Target, plipastatin synthase subunit E from Actinomycetes (possibly a single domain): MDIATIENQIITWCRELGLKITSADDDFFACGGTSLTAVKLMNRADAQYSEDALSPDDLYERSSIAAIAATIHANLLETAPQR

Starting design, a 72-residue minibinder: SESEEERFERKMIRQLRSLARLAKRASDDEKKRRLEEWARELRDYFDENFPDDSLREFDEVFREAMRRLRRR

Structure prediction before any mutation:
């Protein structure tokens, strides 16, 4: 799973949640993200990628779309090879 | 197994606990203001969806977080 694919998925989900995202440099909260939409985003990441792929701590601390995708990507790398 | 509604509530509760941790680490006034806005949104959600009886556990977590955000 490459980071660009994850980034596009996050943009799609954010738009479905009502955010006005124009680029991956946009900030989730500045574009209309709330605590409710944050949970919905995290639940979608859980279902599609892995449990706790995106934590509230990470989301709030690094909240641009690009940063969210990088967080998920890094978490997938840490969990995927440990079978 | 866990229903979608149960998973959503679990994540909302996790946000309260993350809020307390982030409030402890926030040293920047702008980050504190963003966390206060987030805390207010969570509080409004819980007041509207759990208006009475089940909020006491959440009240304690929420009060701890607000206490930390208002420290200098």
């Amino acid at each position: 799973m490459d980071i660009a694919t994850i980034e596009n998925q996050i943009i799609t989900w954010c738009r479905e949640l009502g955010l006005k995202i124009t680029s991956a440099d946009d900030d989730f909260f500045a574009c209309g993200g709330t605590s409710l939409t944050a949970v919905k985003l995290m639940n979608r990441a859980d279902a599609q990628y892995s449990e706790d792929a995106l934590s509230p701590d990470d989301l709030y601390e690094r909240s641009s779309i690009a940063a969210i995708a990088a967080t998920i990507h890094a978490n997938l790398l840490e969990t995927a090879p440990q079978r | 197994s866990e229903s979608e509604e149960e998973r959503f509530e679990r994540k909302m509760i996790r946000q309260l606990r993350s809020l307390a941790r982030l409030a402890k680490r926030a040293s920047d006034d702008e980050k504190k203001r963003r966390l206060e806005e987030w805390a207010r949104e969570l509080r409004d959600y819980f007041d509207e969806n759990f208006p009475d009886d089940s909020l006491r556990e959440f009240d304690e977590v929420f009060r701890e977080a607000m206490r930390r955000l208002r420290r200098r």

The site combined a largely nonpolar patch (target Leu36, Val39, Met42, Pro56 and Tyr60) with acidic residues (target Asp46, Glu51, Asp52, Asp57 and Glu61). The binder's first helix laid Phe8, Met12, Gln15 and Leu22 across the patch and met the acids with lysine and arginines. Its second helix covered target Thr34, Ser35, Leu36 and Tyr60. All structures and binding effects here were computed, not measured.

The first variant, Met12→Glu, sharply decreased predicted affinity relative to the starting design, which remained the baseline. In the first helix, methionine had rested on target Leu36 and Val39. The variant could not be placed reliably, plausibly because a charge was costly against those nonpolar side chains.

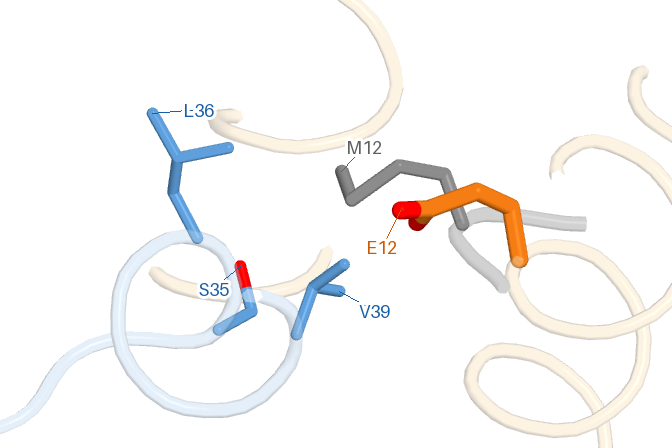
Binder Met12→Glu near target Ser35, Leu36 and Val39, with the old side chain gray, the new one orange and target residues blue. Dashes in these pictures mark polar contacts in a single prediction; the text goes by what most predictions agree on, which may be fewer bonds.

Leu22→Ile decreased predicted affinity and was dropped. Farther along the first helix, leucine had touched target Asp57, Tyr60 and Glu61. The variant's binding mode was uncertain, but since both side chains are hydrophobic, shape may have mattered.

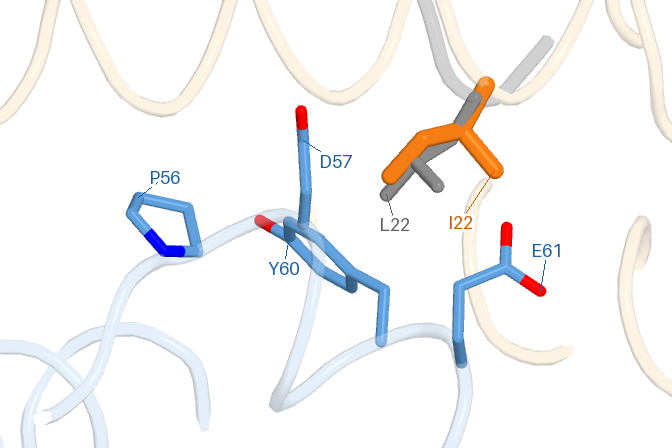
Binder Leu22→Ile beside target Asp57, Tyr60 and Glu61.

With Trp38→Arg in the second helix, predicted affinity increased, giving a new baseline. Tryptophan had lain against target Ser35, Pro56 and Tyr60. Arginine exchanged the Pro56 contact for target Phe29 and added a backbone hydrogen bond with Ser35, perhaps helped by its flexibility. Elsewhere, binder Arg14 reached target Pro56 and binder Ser18 engaged target Asp57 more fully, while binder Met12 and Gln15 lost nonpolar contacts.

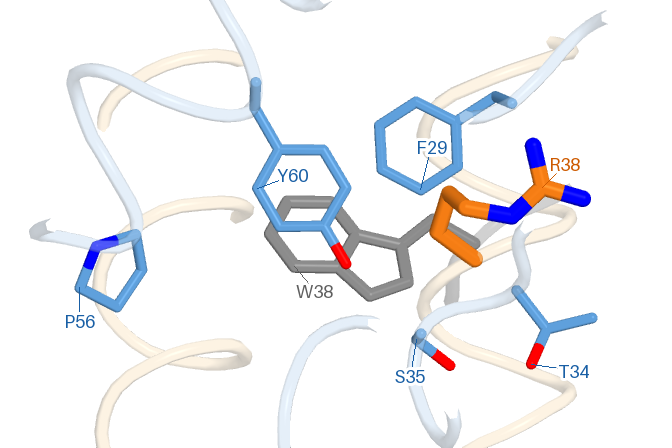
Binder Trp38→Arg among target Phe29, Ser35, Pro56 and Tyr60.

Combining Lys11→Tyr and Leu22→Glu caused a large decrease in predicted affinity, and neither was kept. The first-helix lysine had touched target Val39, Met42 and Asn43 and formed salt bridges with Asp46 and Asp52. No dependable arrangement emerged. The new glutamate might have repelled target Glu61, although the substitutions could not be judged separately.

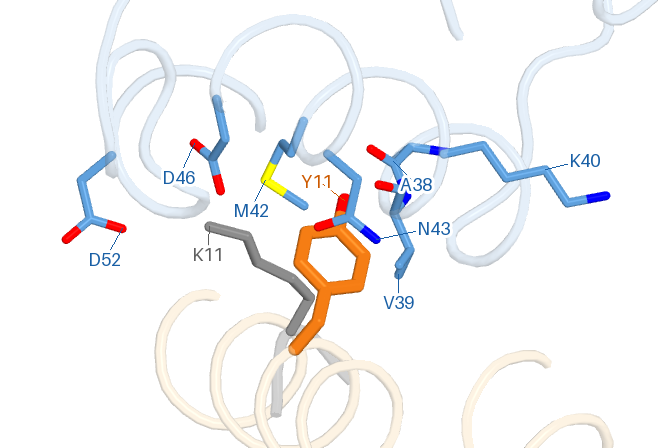
Binder Lys11→Tyr, overlaid on the baseline pose, near target Val39, Asp46 and Asp52.

Glu41→Ile in the second helix decreased predicted affinity, leaving the baseline unchanged. Isoleucine preserved contact with target Thr34 but lost glutamate's hydrogen bonds to target Ser35. In this background, that loss apparently outweighed binder Met12 regaining contact with target Val39.

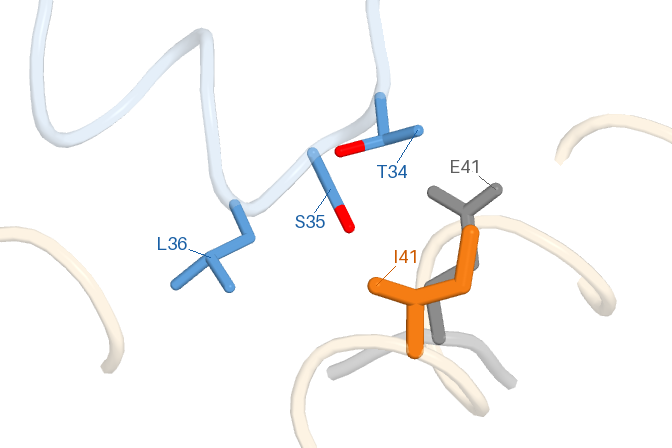
Binder Glu41→Ile beside target Thr34, Ser35 and Leu36.

Phe8→Leu brought a decrease in predicted affinity and was discarded. Early in the first helix, the ring had spanned target Val39 and Lys40, whereas leucine reached only Val39, suggesting that it covered too little surface. Binder Arg7 also lost contact with target Asn43.

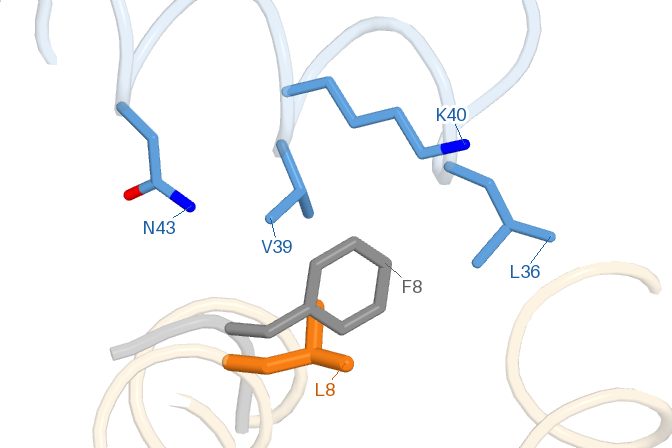
Binder Phe8→Leu near target Val39, Lys40 and Asn43.

With Lys11→Glu and Glu41→Gln together, predicted affinity decreased steeply, so the baseline stood. The complex could not be modelled with confidence. An acid in place of lysine may have repelled target Asp46 and Asp52, and glutamine may have altered hydrogen bonding to target Ser35.

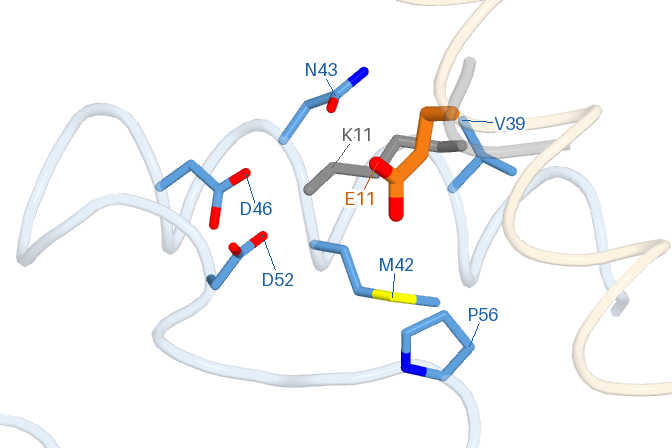
Binder Lys11→Glu near target Met42, Asp46 and Asp52.

Arg21→Gln with Arg38→Lys left predicted affinity essentially unchanged, and the pair was not adopted. Glutamine gave up the first helix's salt bridge to target Asp57, while lysine reproduced arginine's contacts with target Phe29, Ser35 and Tyr60. Unless the effects cancelled, that bridge contributed little and either long, basic residue suited binder position 38.

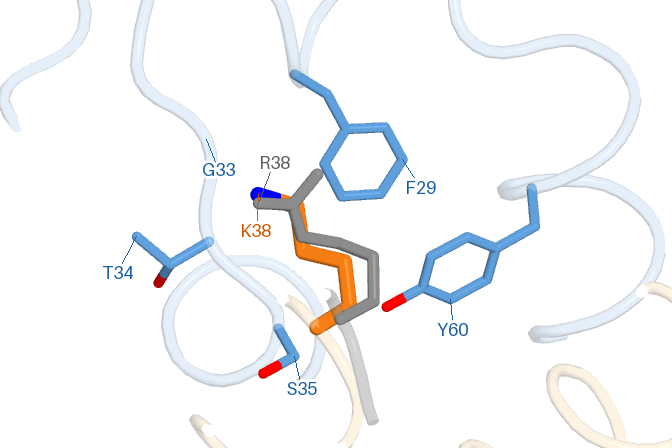
Binder Arg38→Lys among target Phe29, Ser35 and Tyr60.

Arg7→Gln plus Lys11→Tyr decreased predicted affinity and was set aside. Glutamine only grazed target Asn43, where arginine had rested. Tyrosine hydrogen-bonded to target Asp46 but lost lysine's salt bridges and its contact with target Met42. New contacts, including a salt bridge from binder Arg14 to target Asp46, apparently did not compensate.

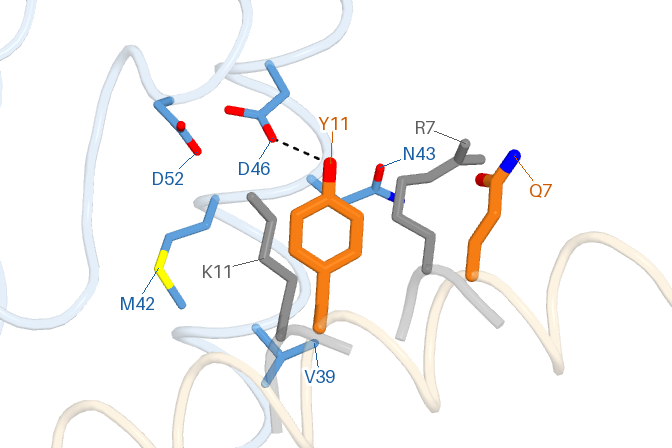
Binder Arg7→Gln and Lys11→Tyr near target Met42, Asn43, Asp46 and Asp52.

For Ser18→Lys with Tyr45→Trp, predicted affinity decreased greatly, and the baseline was retained. The first-helix serine had sat against target Pro56 and hydrogen-bonded to Asp57, while the second-helix tyrosine had covered target Leu36. Either larger replacement could have crowded the interface, but no reliable placement was available to confirm this.

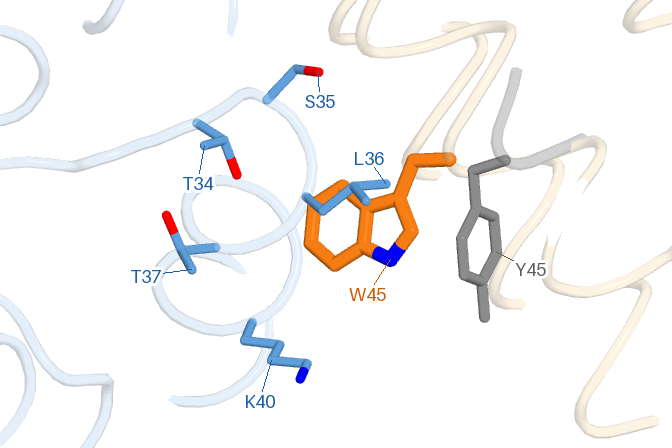
Binder Tyr45→Trp, overlaid on the baseline pose, near target Thr34, Leu36 and Lys40.

Glu41→Thr decreased predicted affinity and was not kept. Threonine only brushed target Thr34, Ser35 and Leu36. Although polar, it was probably too short to reproduce glutamate's hydrogen bonds, and it offered little packing in return.

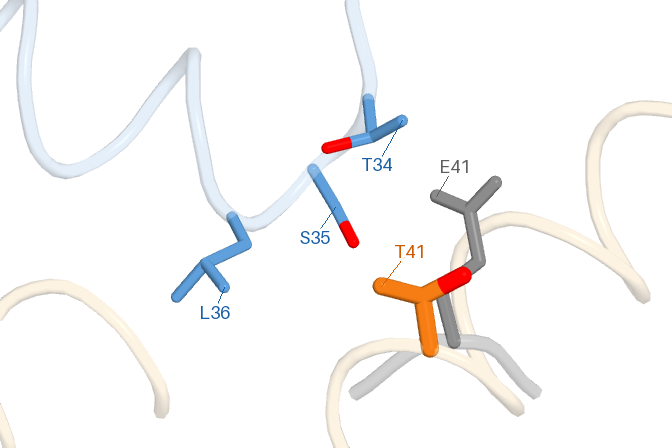
Binder Glu41→Thr beside target Thr34, Ser35 and Leu36.

The variant carrying Arg38→Gln and Leu42→Phe showed a large decrease in predicted affinity and was rejected. Its position on the target was unresolved. Both original second-helix residues had touched target Ser35, so losing arginine's reach or forcing a ring into that space could have been responsible.

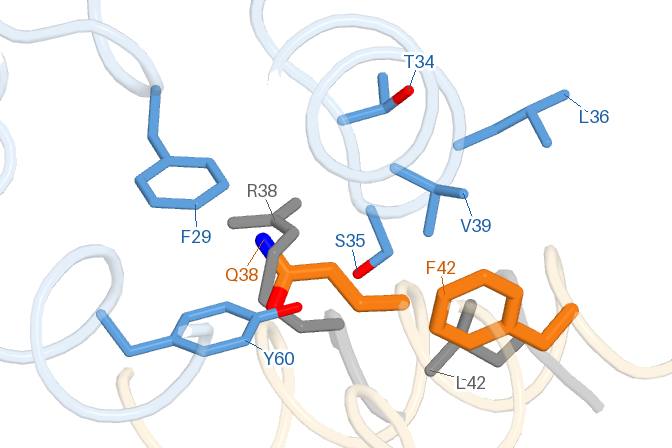
Binder Arg38→Gln and Leu42→Phe near target Phe29, Ser35, Val39 and Tyr60.

After Tyr45→Ala, predicted affinity decreased, so tyrosine stayed. Alanine scarcely reached target Leu36, suggesting that the ring had provided useful nonpolar cover. Binder Arg14 also lost its contact with target Pro56.

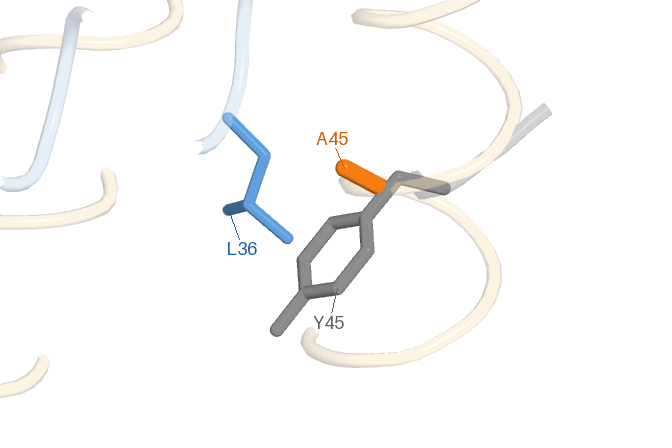
Binder Tyr45→Ala beside target Leu36.

Gln15→Asn with Phe50→Tyr increased predicted affinity, and both entered the baseline. In the first helix, the shorter amide traded target Ser35 for Val39, keeping contact with Met42 and Pro56 and a hydrogen bond to Tyr60. Binder position 50, in a loop, made no persistent target contact with either ring. Asparagine was therefore the likelier contributor, though it was not tested alone.

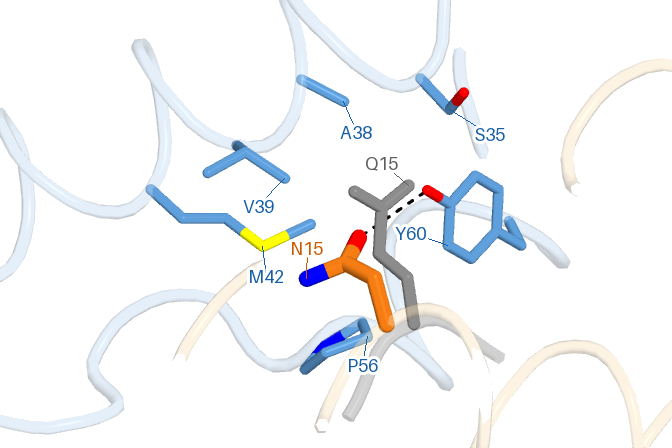
Binder Gln15→Asn among target Ser35, Val39, Met42, Pro56 and Tyr60.

Glu41→Ile, made on this baseline, increased predicted affinity and was carried forward. Isoleucine again kept contact with target Thr34 and lost the hydrogen bonds to Ser35, while binder Ser18 now also touched target Tyr60. The local contacts did not explain the reversal. Possibly those bonds mattered less once binder position 15 no longer engaged target Ser35.

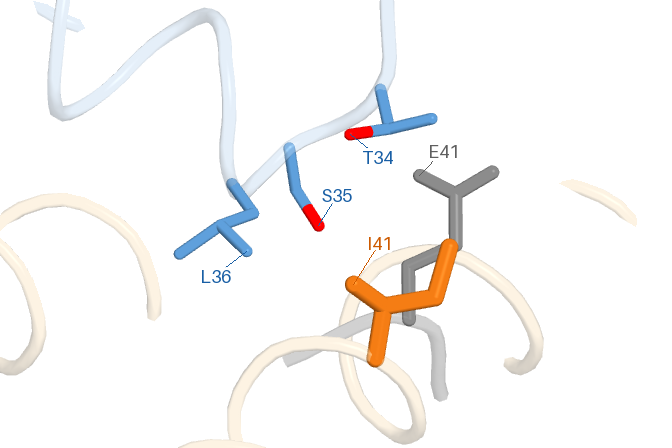
Binder Glu41→Ile near target Thr34, Ser35 and Leu36.

Phe8→Met made no appreciable difference to predicted affinity, and phenylalanine remained. Methionine lost the contact that the ring by then made with target Leu36, but held Val39 and Lys40. Reaching target Lys40 may explain why it was tolerated where leucine was not.

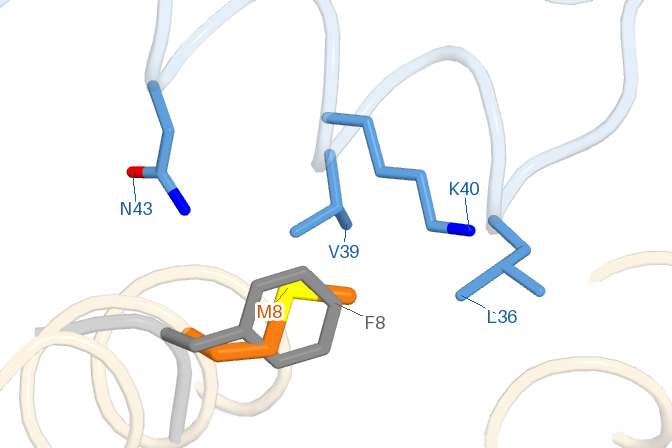
Binder Phe8→Met near target Leu36, Val39 and Lys40.

With Arg7→His and Lys11→Leu, predicted affinity increased, and the variant became the baseline. Arginine had been only skimming target Asn43, whereas histidine lay against target Asp46 and Glu51 and hydrogen-bonded to Asp46. Leucine gave up lysine's salt bridges and its contact with target Val39, but touched Met42 and Asn43. Binder Phe8 shifted from target Leu36 to Asn43, and binder Glu2 came near the like-charged target Glu51. The new packing and hydrogen bond seemingly outweighed the electrostatic costs, though neither substitution was isolated.

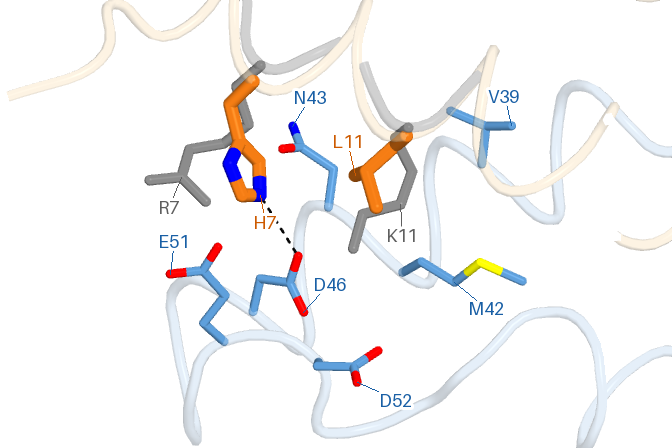
Binder Arg7→His and Lys11→Leu near target Met42, Asn43, Asp46 and Glu51.

Asn15→Arg with Arg25→Asp sharply decreased predicted affinity and was dropped. No trustworthy binding geometry was obtained. Arginine may have been too large for asparagine's place among target Val39, Met42, Pro56 and Tyr60, while aspartate put an acid where the first helix had formed a salt bridge to target Glu61.

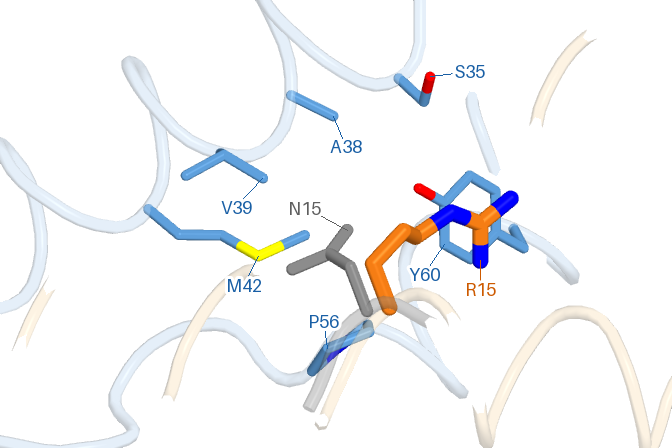
Binder Asn15→Arg, overlaid on the baseline pose, among target Val39, Met42, Pro56 and Tyr60.

The best design carried Arg7→His, Lys11→Leu, Gln15→Asn, Trp38→Arg, Glu41→Ile and Phe50→Tyr. Its predicted affinity was far higher than at the start, and its interface was modelled with confidence.

Final sequence: SESEEEHFERLMIRNLRSLARLAKRASDDEKKRRLEERARILRDYFDENYPDDSLREFDEVFREAMRRLRRR

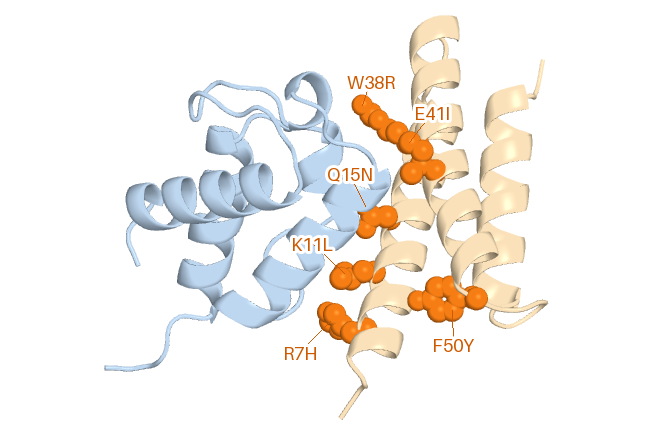
The final complex, with the target pale blue, the binder pale orange and side chains that differ from the start as orange spheres.

Overall, the predictions favored a first helix that covered the target's nonpolar patch with closely fitting side chains. That meant phenylalanine or methionine at binder position 8 against target Val39 and Lys40, a compact amide at 15 hydrogen-bonding to target Tyr60, and leucine at 22 against the same ring. Binder His7 and Leu11 were favored as a pair near target Met42 and Asp46. Binder Ser18 hydrogen-bonded to target Asp57, and binder Arg10, Arg14, Arg21 and Arg25 matched the target's acids, although not every salt bridge appeared necessary.

On the binder's second helix, the predictions favored a long, basic residue at 38 reaching target Phe29, Ser35 and Tyr60, and tyrosine at 45 over target Leu36. Isoleucine at 41 was preferred only after binder Asn15 and Tyr50 were present. The predictions argued against glutamate at binder position 12, leucine at 8, isoleucine at 22, threonine at 41 and alanine at 45. On the weaker evidence of paired substitutions, they also disfavored acids at 11, 22 and 25 and bulkier residues at 15, 18, 42 and 45.